# Shaping an antibody to fit LYR motif-containing protein 9

A tryptophan sits on a helix of LYR motif-containing protein 9 from Bdelloidea, with several lysines close by. Together with a neighbouring tyrosine-rich helix and the loop leading into it, this region forms the site for an antibody Fv.

Target sequence: MKAIPQTPIQLYKYLLREIPKLPVESQPYYRNYVKGNFRAHVDEVDSQRINELVRKLYQDFQWIIKKYEGKMGK

Starting Fv: VH: EVKLVESGGGLVQPGGSLRLSCATSGFTFVAHLMAWVRQPPGKALEWLAFIRTNNGKETTDYSASVKGRFTISRDNSQSILYLQMNTLRAEDSATYYCAREDPLSMAFDYWGQGTLVTVSA VL: QVLMTQTPLSLPVSLGDQASISCRSSQSLQDDLGFNRLEWYLQKPGQSPKLLIYKGSDRFSGVPDRFSGSGSGTDFTLKISRVEAEDLGVYYCFQDRHSPFTFGGGTKLEIK

Here is the predicted structure of the unmutated complex.
């Protein structure tokens, strides 16, 4: 079973492993988005806020991945 | 600045053909799913087709109302989206919009101004 | 093909009123992860549509917080807490859970 990422480092590694599953021409956008998101919150120290940000970004990427499955054809 | 500009609309006889263009700028065109949506005067929006590039290959899908008569395509080097419309009917009269899919919301965040197609009997 | 039924067809309001618009689908719009593949668009007079809500309830960037989306599965609602003049126009729901993708018939928000 895959563990849901719970820390920023776990999430970062998870997202970089998932991005190659997306359309090739879209991948640079998502890599830049992920890197930018982590840079924007690098100074966050509140553990509750960090957990909320990790959960939100994880869910946003599940949405993105799922939407591509529905529009990539088979 | 993201821009989408449709062109190629006009008056055409039933059974005729027309090619619509959507010139785009301000974003990495090839990375976005693109769509055509039409609206007959005074009526609801109708989704027609989408196209997405993955690893140099295009994936498309069509509404039942246009499948077999319309062809969506794209020129990624020029950042232009196309709709080839064949065997036009009076019910195809509408304003035709192009739209792009936003990579985060996965919804249509930018639309062109539309181009009017009139199929006169 | 998924039928999207919007009610009411026309919604007359006074500025400052709360407005509520319904969208019902003939099939569930939830995916197997529980996300609702339902969007709301506003088309102001003479303009192209603009995205308001995606995922049934998420506001798109720049959309005022007086707009809220709710519902799940087959029943969805768009609420406007205090209608402003710029909110007038036709509202459409849209689904992309089931091909072919379909819009609702529209709800016209207009001044009494």
């Amino acid at each position: 079973m895959k563990a849901i990422p719970q820390t920023p480092i776990q999430l970062y590694k998870y997202l970089l492993r998932e991005i190659p599953k997306l359309p090739v021409e879209s991948q640079p956008y998502y890599r830049n988005y992920v890197k930018g998101n982590f840079r924007a919150h690098v100074d966050e120290v509140d553990s509750q806020r960090i957990n909320e940000l990790v959960r939100k970004l994880y869910q946003d990427f599940q949405w993105i991945i799922k939407k591509y499955e529905g529009k990539m054809g088979k | 600045e993201v821009k989408l500009v449709e062109s190629g609309g006009g008056l055409v006889q039933p059974g005729g053909s027309l090619r619509l263009s959507c010139a785009t700028s301000g974003f990495t065109f090839v990375a976005h799913l693109m769509a055509w949506v039409r609206q007959p005067p005074g009526k609801a929006l109708e989704w027609l087709a989408f196209i997405r590039t993955n690893n140099g290959k295009e994936t498309t899908d069509y509404s039942a109302s246009v499948k077999g008569r319309f062809t969506i395509s794209r020129d990624n080097s020029q950042s232009i989206l196309y709709l080839q419309m064949n065997t036009l009917r009076a019910e195809d009269s509408a304003t035709y919009y192009c739209a792009r899919e936003d990579p985060l919301s996965m919804a249509f965040d930018y639309w062109g101004q539309g181009t009017l197609v009139t199929v006169s009997a | 093909q998924v039928l999207m039924t919007q009610t009411p067809l026309s919604l007359p309001v006074s500025l400052g009123d709360q407005a509520s618009i319904s969208c019902r689908s003939s099939q569930s719009l939830q995916d197997d992860l529980g996300f609702n593949r339902l969007e709301w668009y506003l088309q102001k007079p003479g303009q192209s549509p603009k995205l308001l809500i995606y995922k049934g309830s998420d506001r798109f960037s720049g959309v005022p917080d007086r707009f809220s989306g709710s519902g799940s599965g087959t029943d969805f609602t768009l609420k406007i807490s205090r209608v402003e003049a710029e909110d007038l126009g036709v509202y459409y729901c849209f689904q992309d859970r089931h091909s072919p993708f379909t819009f609702g018939g529209g709800t016209k928000l207009e001044i009494k």

All structures and binding effects here are computational predictions, with no experimental measurements behind them. Numbering runs sequentially along each chain. Antibody residues carry VH or VL, and unprefixed residues belong to the target. Each step is compared with the parent, the best design so far.

## Step 1

Is predicted binding worse or better with VH S105T / VL L33Y? Far worse.

In CDR-L1, the tyrosine keeps leucine's contacts with Gln62 and Lys66 and adds Gln59 and Trp63. In CDR-H3, threonine loses serine's faint contact with Trp63. The pose shifts, and CDR-H2 gives up contacts with Pro23 and Glu25, which may outweigh the local gain. The starting design remains the parent.

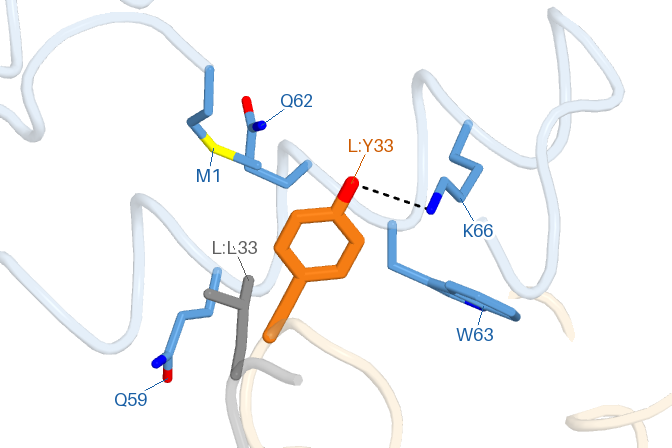
VL L33Y near Gln59, Gln62, Trp63 and Lys66, with the old binder laid onto the new pose, the old side chain gray, the new one orange and target residues blue. These views use one predicted model apiece and draw its polar contacts as dashes; the text goes by what most predictions agree on, which may be fewer bonds.

## Step 2

How should VH P103L / VL F35Y rank against the parent in predicted binding? Above it, so both mutations carry forward.

Like proline, VH Leu103 lies against Tyr29 and Tyr30 and hydrogen-bonds to Tyr30 through its backbone. VL Tyr35 keeps the ring contact with Trp63. Elsewhere, VH Glu101 gains a salt bridge to Lys67 while VL Asp32 loses one to Lys66. Leucine may fit the tyrosines more snugly, but the contacts single out neither mutation.

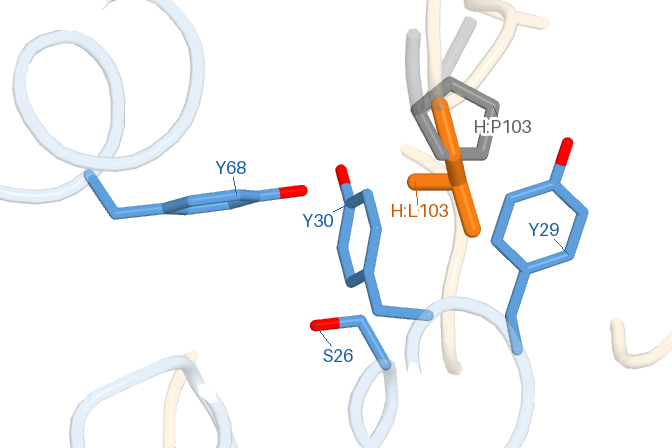
VH P103L beside Ser26, Tyr29, Tyr30 and Tyr68.

## Step 3

If VH L103F / VL Y35D were built, would it be expected to beat the parent? Probably not; it falls far short and is dropped.

No reliable pose emerges, so the new contacts are unknown. Phenylalanine might crowd Tyr29 and Tyr30, and aspartate is a poor substitute for a ring against Trp63. Either could be responsible.

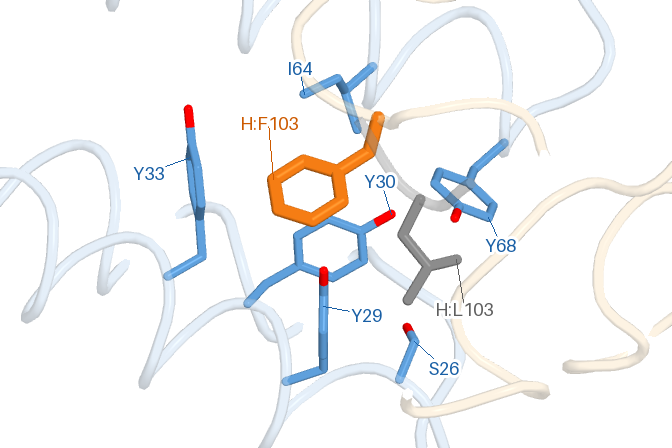
VH L103F with Ser26, Tyr29, Tyr30, Tyr33, Ile64 and Tyr68.

## Step 4

Does VH V30R / VH L33W show enhanced predicted affinity? No, it is greatly diminished, and the parent stays.

In CDR-H1, arginine only grazes Glu25, which valine rested against. Tryptophan trades leucine's contact with Lys74 for Tyr68, Lys71 and Met72. The pose moves, and despite new hydrogen bonds, CDR-H2 loses earlier links to Pro23, Val24 and Glu25. The bulky indole may be pushing the Fv out of register.

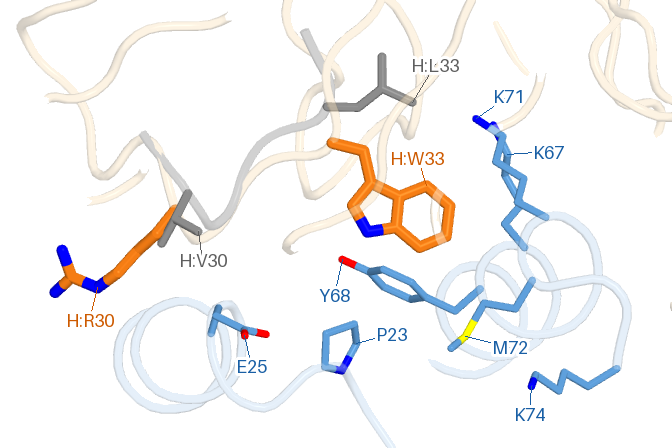
VH L33W and VH V30R with Pro23, Glu25, Tyr68, Lys71, Met72 and Lys74.

## Step 5

Is VH L103V / VH M106G predicted to bind better, worse or the same? Much worse, so it is set aside.

Valine still touches Tyr29 and Tyr30 but loses the backbone hydrogen bond. Glycine keeps a backbone bond to Lys74 while surrendering methionine's contacts with Trp63, Ile64, Lys67 and Tyr68. Emptying that largely hydrophobic space is a plausible cost, though both mutations shrink CDR-H3.

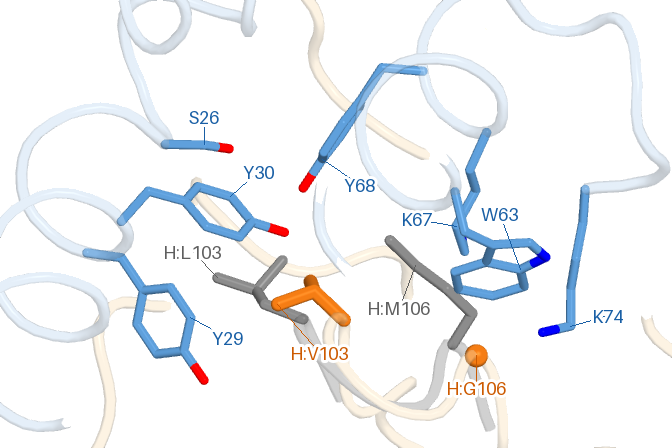
VH L103V and VH M106G with Tyr29, Tyr30, Trp63, Lys67 and Tyr68.

## Step 6

What does VH R52L / VL Y35F / VL R37Y / VL F101Y do to computed affinity? Affinity increases, and this variant becomes the parent.

Both arginines sit near Lys67 in the old pose, and VL Arg37 is also near Lys74. In the shifted pose, VH Leu52 gives up a hydrogen bond to the Lys74 backbone and nestles against Pro23, Tyr68 and Met72. VL Tyr37 lies along Trp63 and Lys67.

The restored VL Phe35 adds Gln62 and Lys66 to its Trp63 contact, and VL Tyr101 meets Lys71 instead of Gly73 and Lys74. Relief of charge repulsion is a reasonable explanation, although no mutation is tested alone.

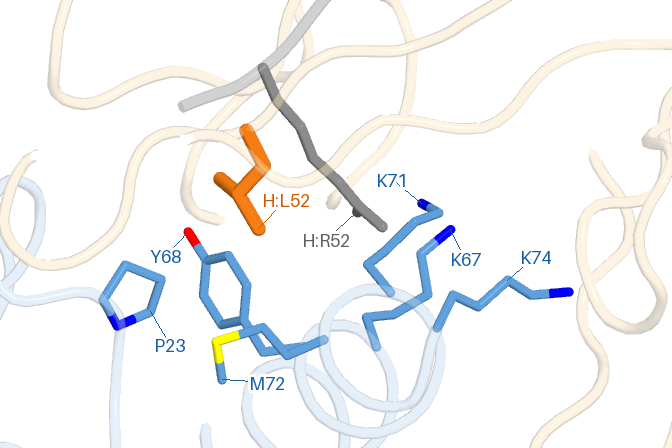
VH R52L among Pro23, Lys67, Tyr68, Lys71, Met72 and Lys74.

## Step 7

Is modelled binding worse or better with VH V30R / VH A31N? Neither; it is about unchanged, and the parent stays.

Arginine touches Glu25 as valine does, without a salt bridge. Asparagine preserves the backbone hydrogen bond to Ser26, which needs no particular side chain. VH Leu104 loses contact with Tyr29. Seeing V30R tolerated here casts more suspicion on the tryptophan in step 4, though the parent differs.

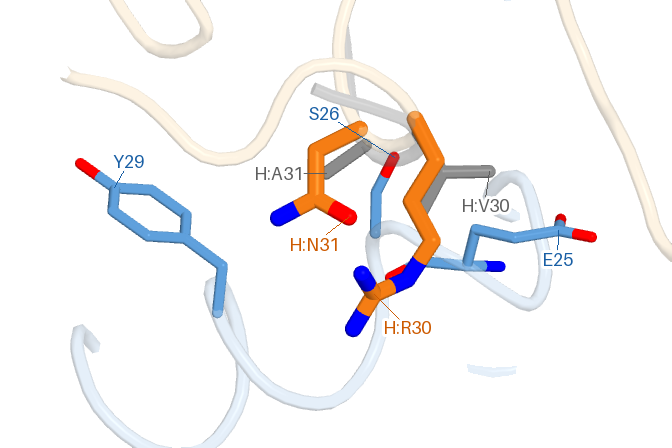
VH A31N and VH V30R beside Glu25, Ser26 and Tyr29.

## Step 8

Where should VH V30A / VH L52I / VL L33D / VL Y37F rank in predicted binding? Level with the parent, which is retained.

Alanine still reaches Glu25, and isoleucine keeps Tyr68 and Met72 but loses Pro23. VL Phe37 holds Trp63 and Lys67 without a hydroxyl. VL Asp33 and VL Asp31 form salt bridges with Lys66, while the bond from VH Ala31 to Ser26 disappears. Gains and losses may cancel.

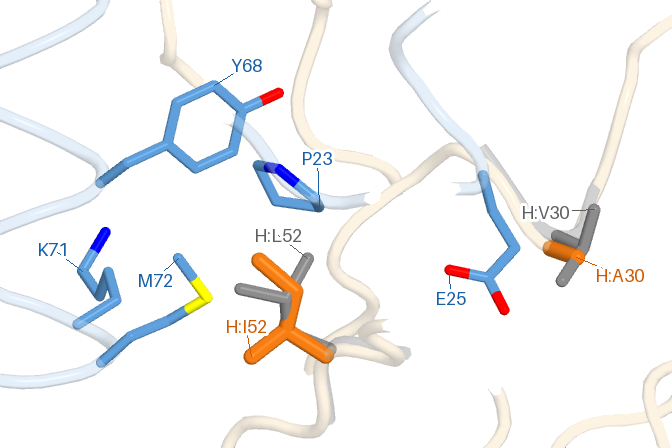
VH L52I and VH V30A with Pro23, Glu25, Tyr68, Lys71 and Met72.

## Step 9

Would VH F50Y / VH T53D / VH N54G / VL D31G be expected to outdo the parent? Probably not; it falls short and is discarded.

VH Tyr50 keeps the ring against Lys71. VH Asp53 leaves Glu25, possibly repelled, and only brushes Pro23. VH Gly54 loses asparagine's contacts with Pro23 and Met72 and its hydrogen bond to the Val24 backbone, while VL Gly31 lets go of Lys66. A looser CDR-H2 grip may account for much of the decline.

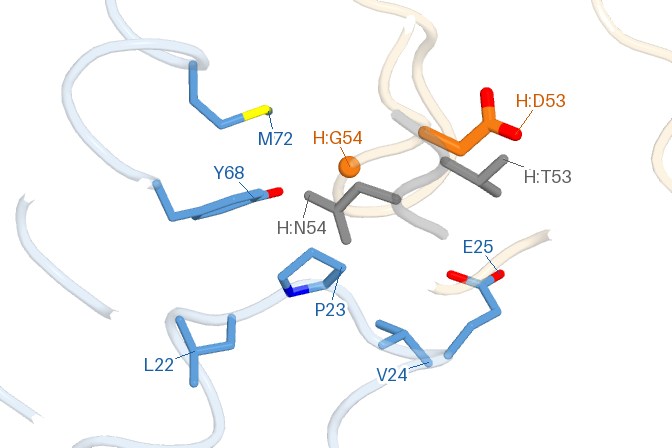
VH N54G and VH T53D near Pro23, Val24, Glu25 and Met72.

## Step 10

Does VH N54D / VL L33D enhance predicted affinity? No, it is comparable, and the parent stands.

VH Asp54, similar in shape to asparagine, keeps its contacts but brings negative charge near Glu25. VL Asp33 exchanges leucine's nonpolar contact with Lys66 for a salt bridge, and VL Asp31 forms one too. VL Asp32 already pairs with this lysine in the parent, so further acids may add little.

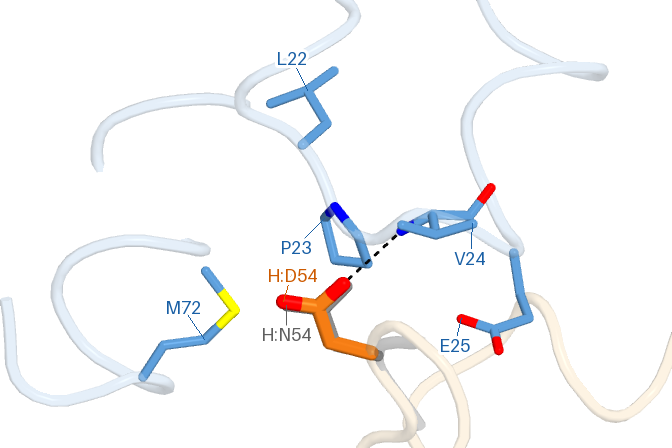
VH N54D beside Pro23, Val24, Glu25 and Met72.

## Step 11

Is VH S105G / VL Y54F better, worse or the same in modelled binding? About the same, so neither mutation is kept.

VH Ser105 hydrogen-bonds to Trp63 through its backbone, and glycine does likewise. The VL framework ring at position 54 only skims Trp63, with or without its hydroxyl. Neither lost group appears to do much at the interface.

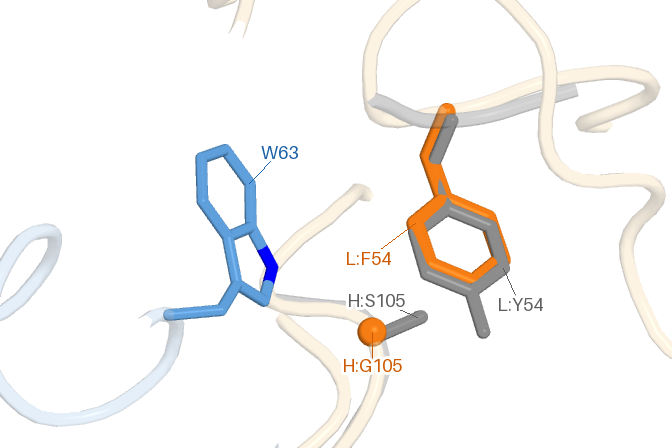
VH S105G and VL Y54F near Trp63.

## Step 12

How does VH A31S / VH T53I / VH N54L / VL Y101F affect computed affinity? There is no discernible effect, and the parent remains.

VH Ser31 bonds to the Glu25 backbone in place of alanine's link to Ser26, and VH Ile53 keeps the Glu25 contact. VH Leu54 loses the Val24 hydrogen bond but spreads onto Tyr68 and Lys71, while VH Asn55 picks up a bond to Val24. That may compensate in a way glycine does not. VL Phe101 slips off Lys71, and VL Glu39 loses its salt bridge to Lys67.

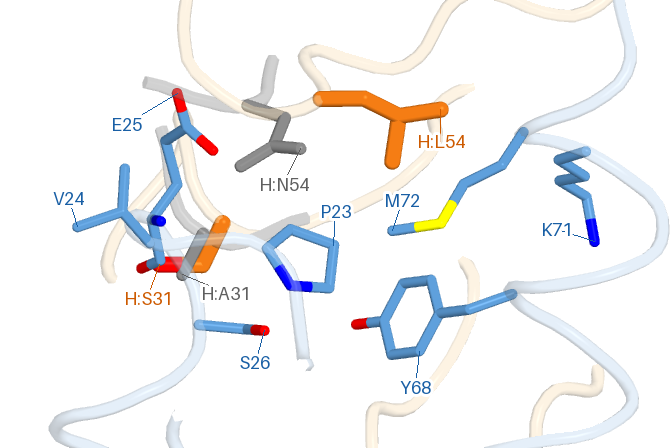
VH N54L and VH A31S with Pro23, Val24, Glu25, Ser26, Tyr68 and Lys71.

## Step 13

Is predicted binding worse or better with VH N55D / VL S99Y? Neither, so the parent is unchanged.

VH Asp55 keeps asparagine's contact with Val24 and its backbone hydrogen bond to Glu25. VL position 99, in CDR-L3, makes no lasting target contact as serine or tyrosine, so the extra bulk apparently goes unused.

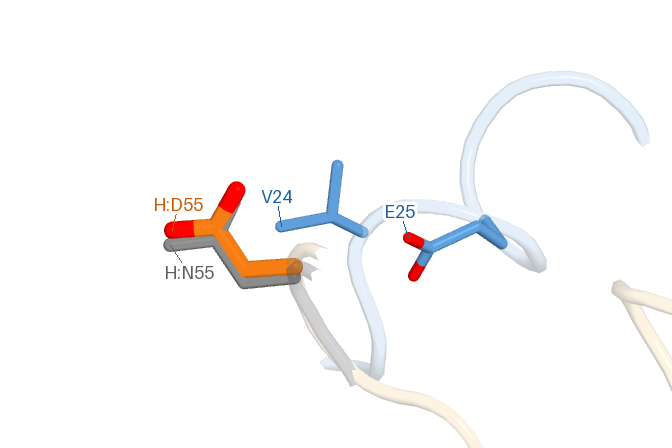
VH N55D beside Val24 and Glu25.

## Step 14

How should VL K55R / VL S99N rank in predicted binding? Level with the parent, and neither mutation is adopted.

In CDR-L2, arginine reproduces lysine's salt bridge to Asp60 and its contact with Trp63, though it also lies near the positive Lys56. Either long, basic side chain seems to serve. VL Asn99 makes only glancing contact with Lys74.

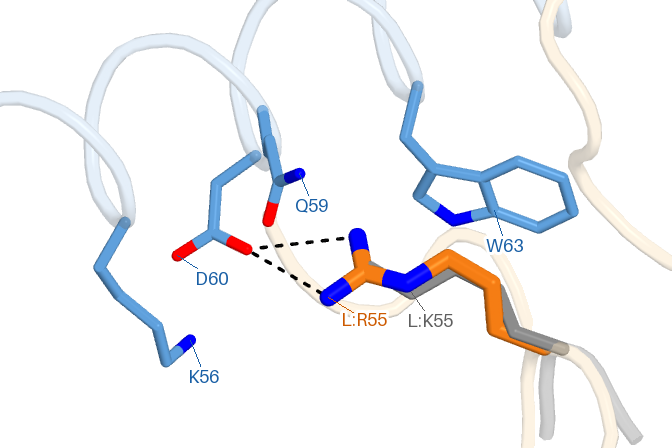
VL K55R with Lys56, Gln59, Asp60 and Trp63.

## Step 15

If VH N54D / VL Y37F were made, would it beat the parent in predicted binding? Probably not; they come out even, and the parent stays.

VH Asp54 again preserves asparagine's contacts while sitting near Glu25. VL Phe37 keeps Trp63 and Lys67 and adds Lys66. As in step 8, the ring appears sufficient without the hydroxyl.

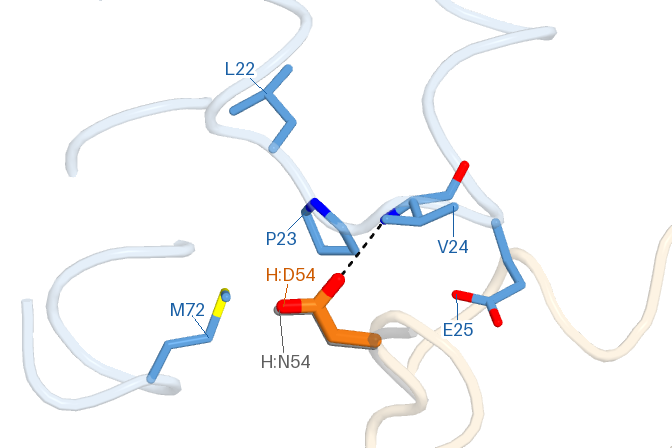
VH N54D with Leu22, Pro23, Val24, Glu25 and Met72.

## Step 16

Does VH V30K / VH M106D show enhanced computed affinity? No, it is sharply diminished, and both mutations are dropped.

Lysine keeps valine's contact with Glu25. Aspartate still touches Lys67 and gains a salt bridge to Lys71, but loses Trp63, Ile64, Tyr68 and the backbone bond to Lys67. Since VH position 30 tolerates other changes, losing methionine is the likelier cause, echoing step 5. A charge pair seems a poor trade for that hydrophobic fit.

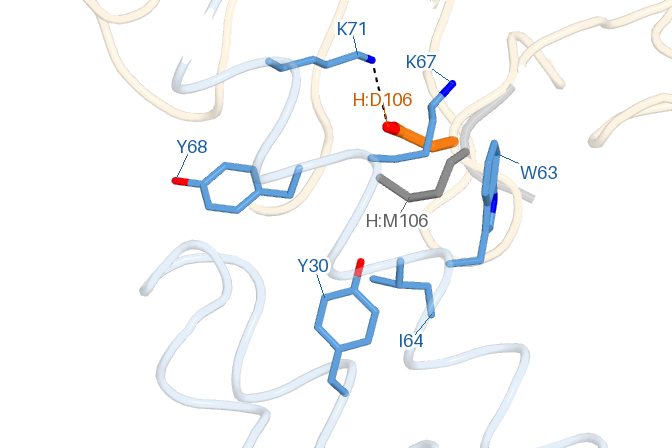
VH M106D among Tyr30, Trp63, Ile64, Lys67, Tyr68 and Lys71.

## Step 17

Is VH T53R / VH L103M expected to bind better, worse or the same? About the same, so the parent is kept.

Arginine adds a salt bridge to threonine's contact with Glu25, perhaps offset by the cost of shedding water. Methionine keeps leucine's contacts with Tyr29 and Tyr30, including the backbone bond, and also reaches Ser26. A flexible aliphatic side chain seems to suit this spot.

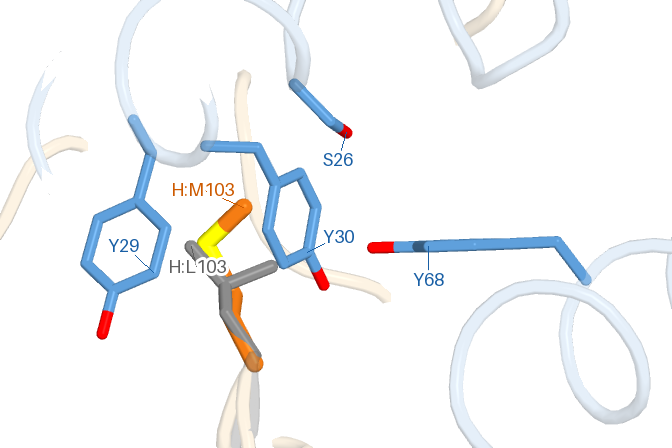
VH L103M beside Ser26, Tyr29, Tyr30 and Tyr68.

## What this target wants

The best design comes from step 6 and carries VH R52L / VH P103L / VL R37Y / VL F101Y. It is predicted to bind far better than the starting Fv, with a confidently modelled interface.

Final Fv: VH: EVKLVESGGGLVQPGGSLRLSCATSGFTFVAHLMAWVRQPPGKALEWLAFILTNNGKETTDYSASVKGRFTISRDNSQSILYLQMNTLRAEDSATYYCAREDLLSMAFDYWGQGTLVTVSA VL: QVLMTQTPLSLPVSLGDQASISCRSSQSLQDDLGFNYLEWYLQKPGQSPKLLIYKGSDRFSGVPDRFSGSGSGTDFTLKISRVEAEDLGVYYCFQDRHSPYTFGGGTKLEIK

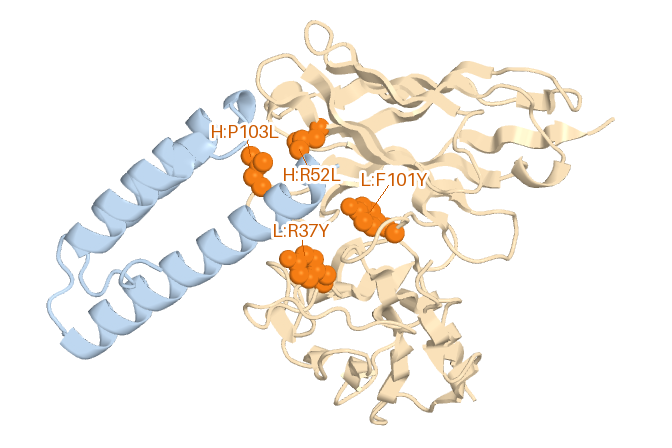
The final complex, with the target pale blue, the binder pale orange and side chains that differ from the start as orange spheres.

The predictions favor a hydrophobic CDR-H3, with VH Met106 against Trp63, Ile64, Lys67 and Tyr68, and leucine or methionine at VH 103 against Tyr29 and Tyr30. They also favor leucine or isoleucine at VH 52, facing Tyr68 and Met72, and aromatic rings at VL 35 and VL 37 beside Trp63.

Charged contacts surround this core. VH Glu101 and VL Asp32, Glu39 and Asp96 meet the target's lysines, while a basic residue at VL 55 meets Asp60. CDR-H2 holds the stretch from Pro23 to Glu25, with asparagine, aspartate or leucine accepted at VH 54. VH 30, VH 31 and VL 99 appear permissive, and extra salt bridges bring no clear predicted gain.

The predictions argue against arginines near Lys67, glycine or aspartate at VH 106, and stripping side-chain contacts from CDR-H2. Large aromatics at position 33 of either chain, phenylalanine or valine at VH 103, and aspartate at VL 35 also call for caution. Because every step combines mutations, these preferences for single positions remain inferences.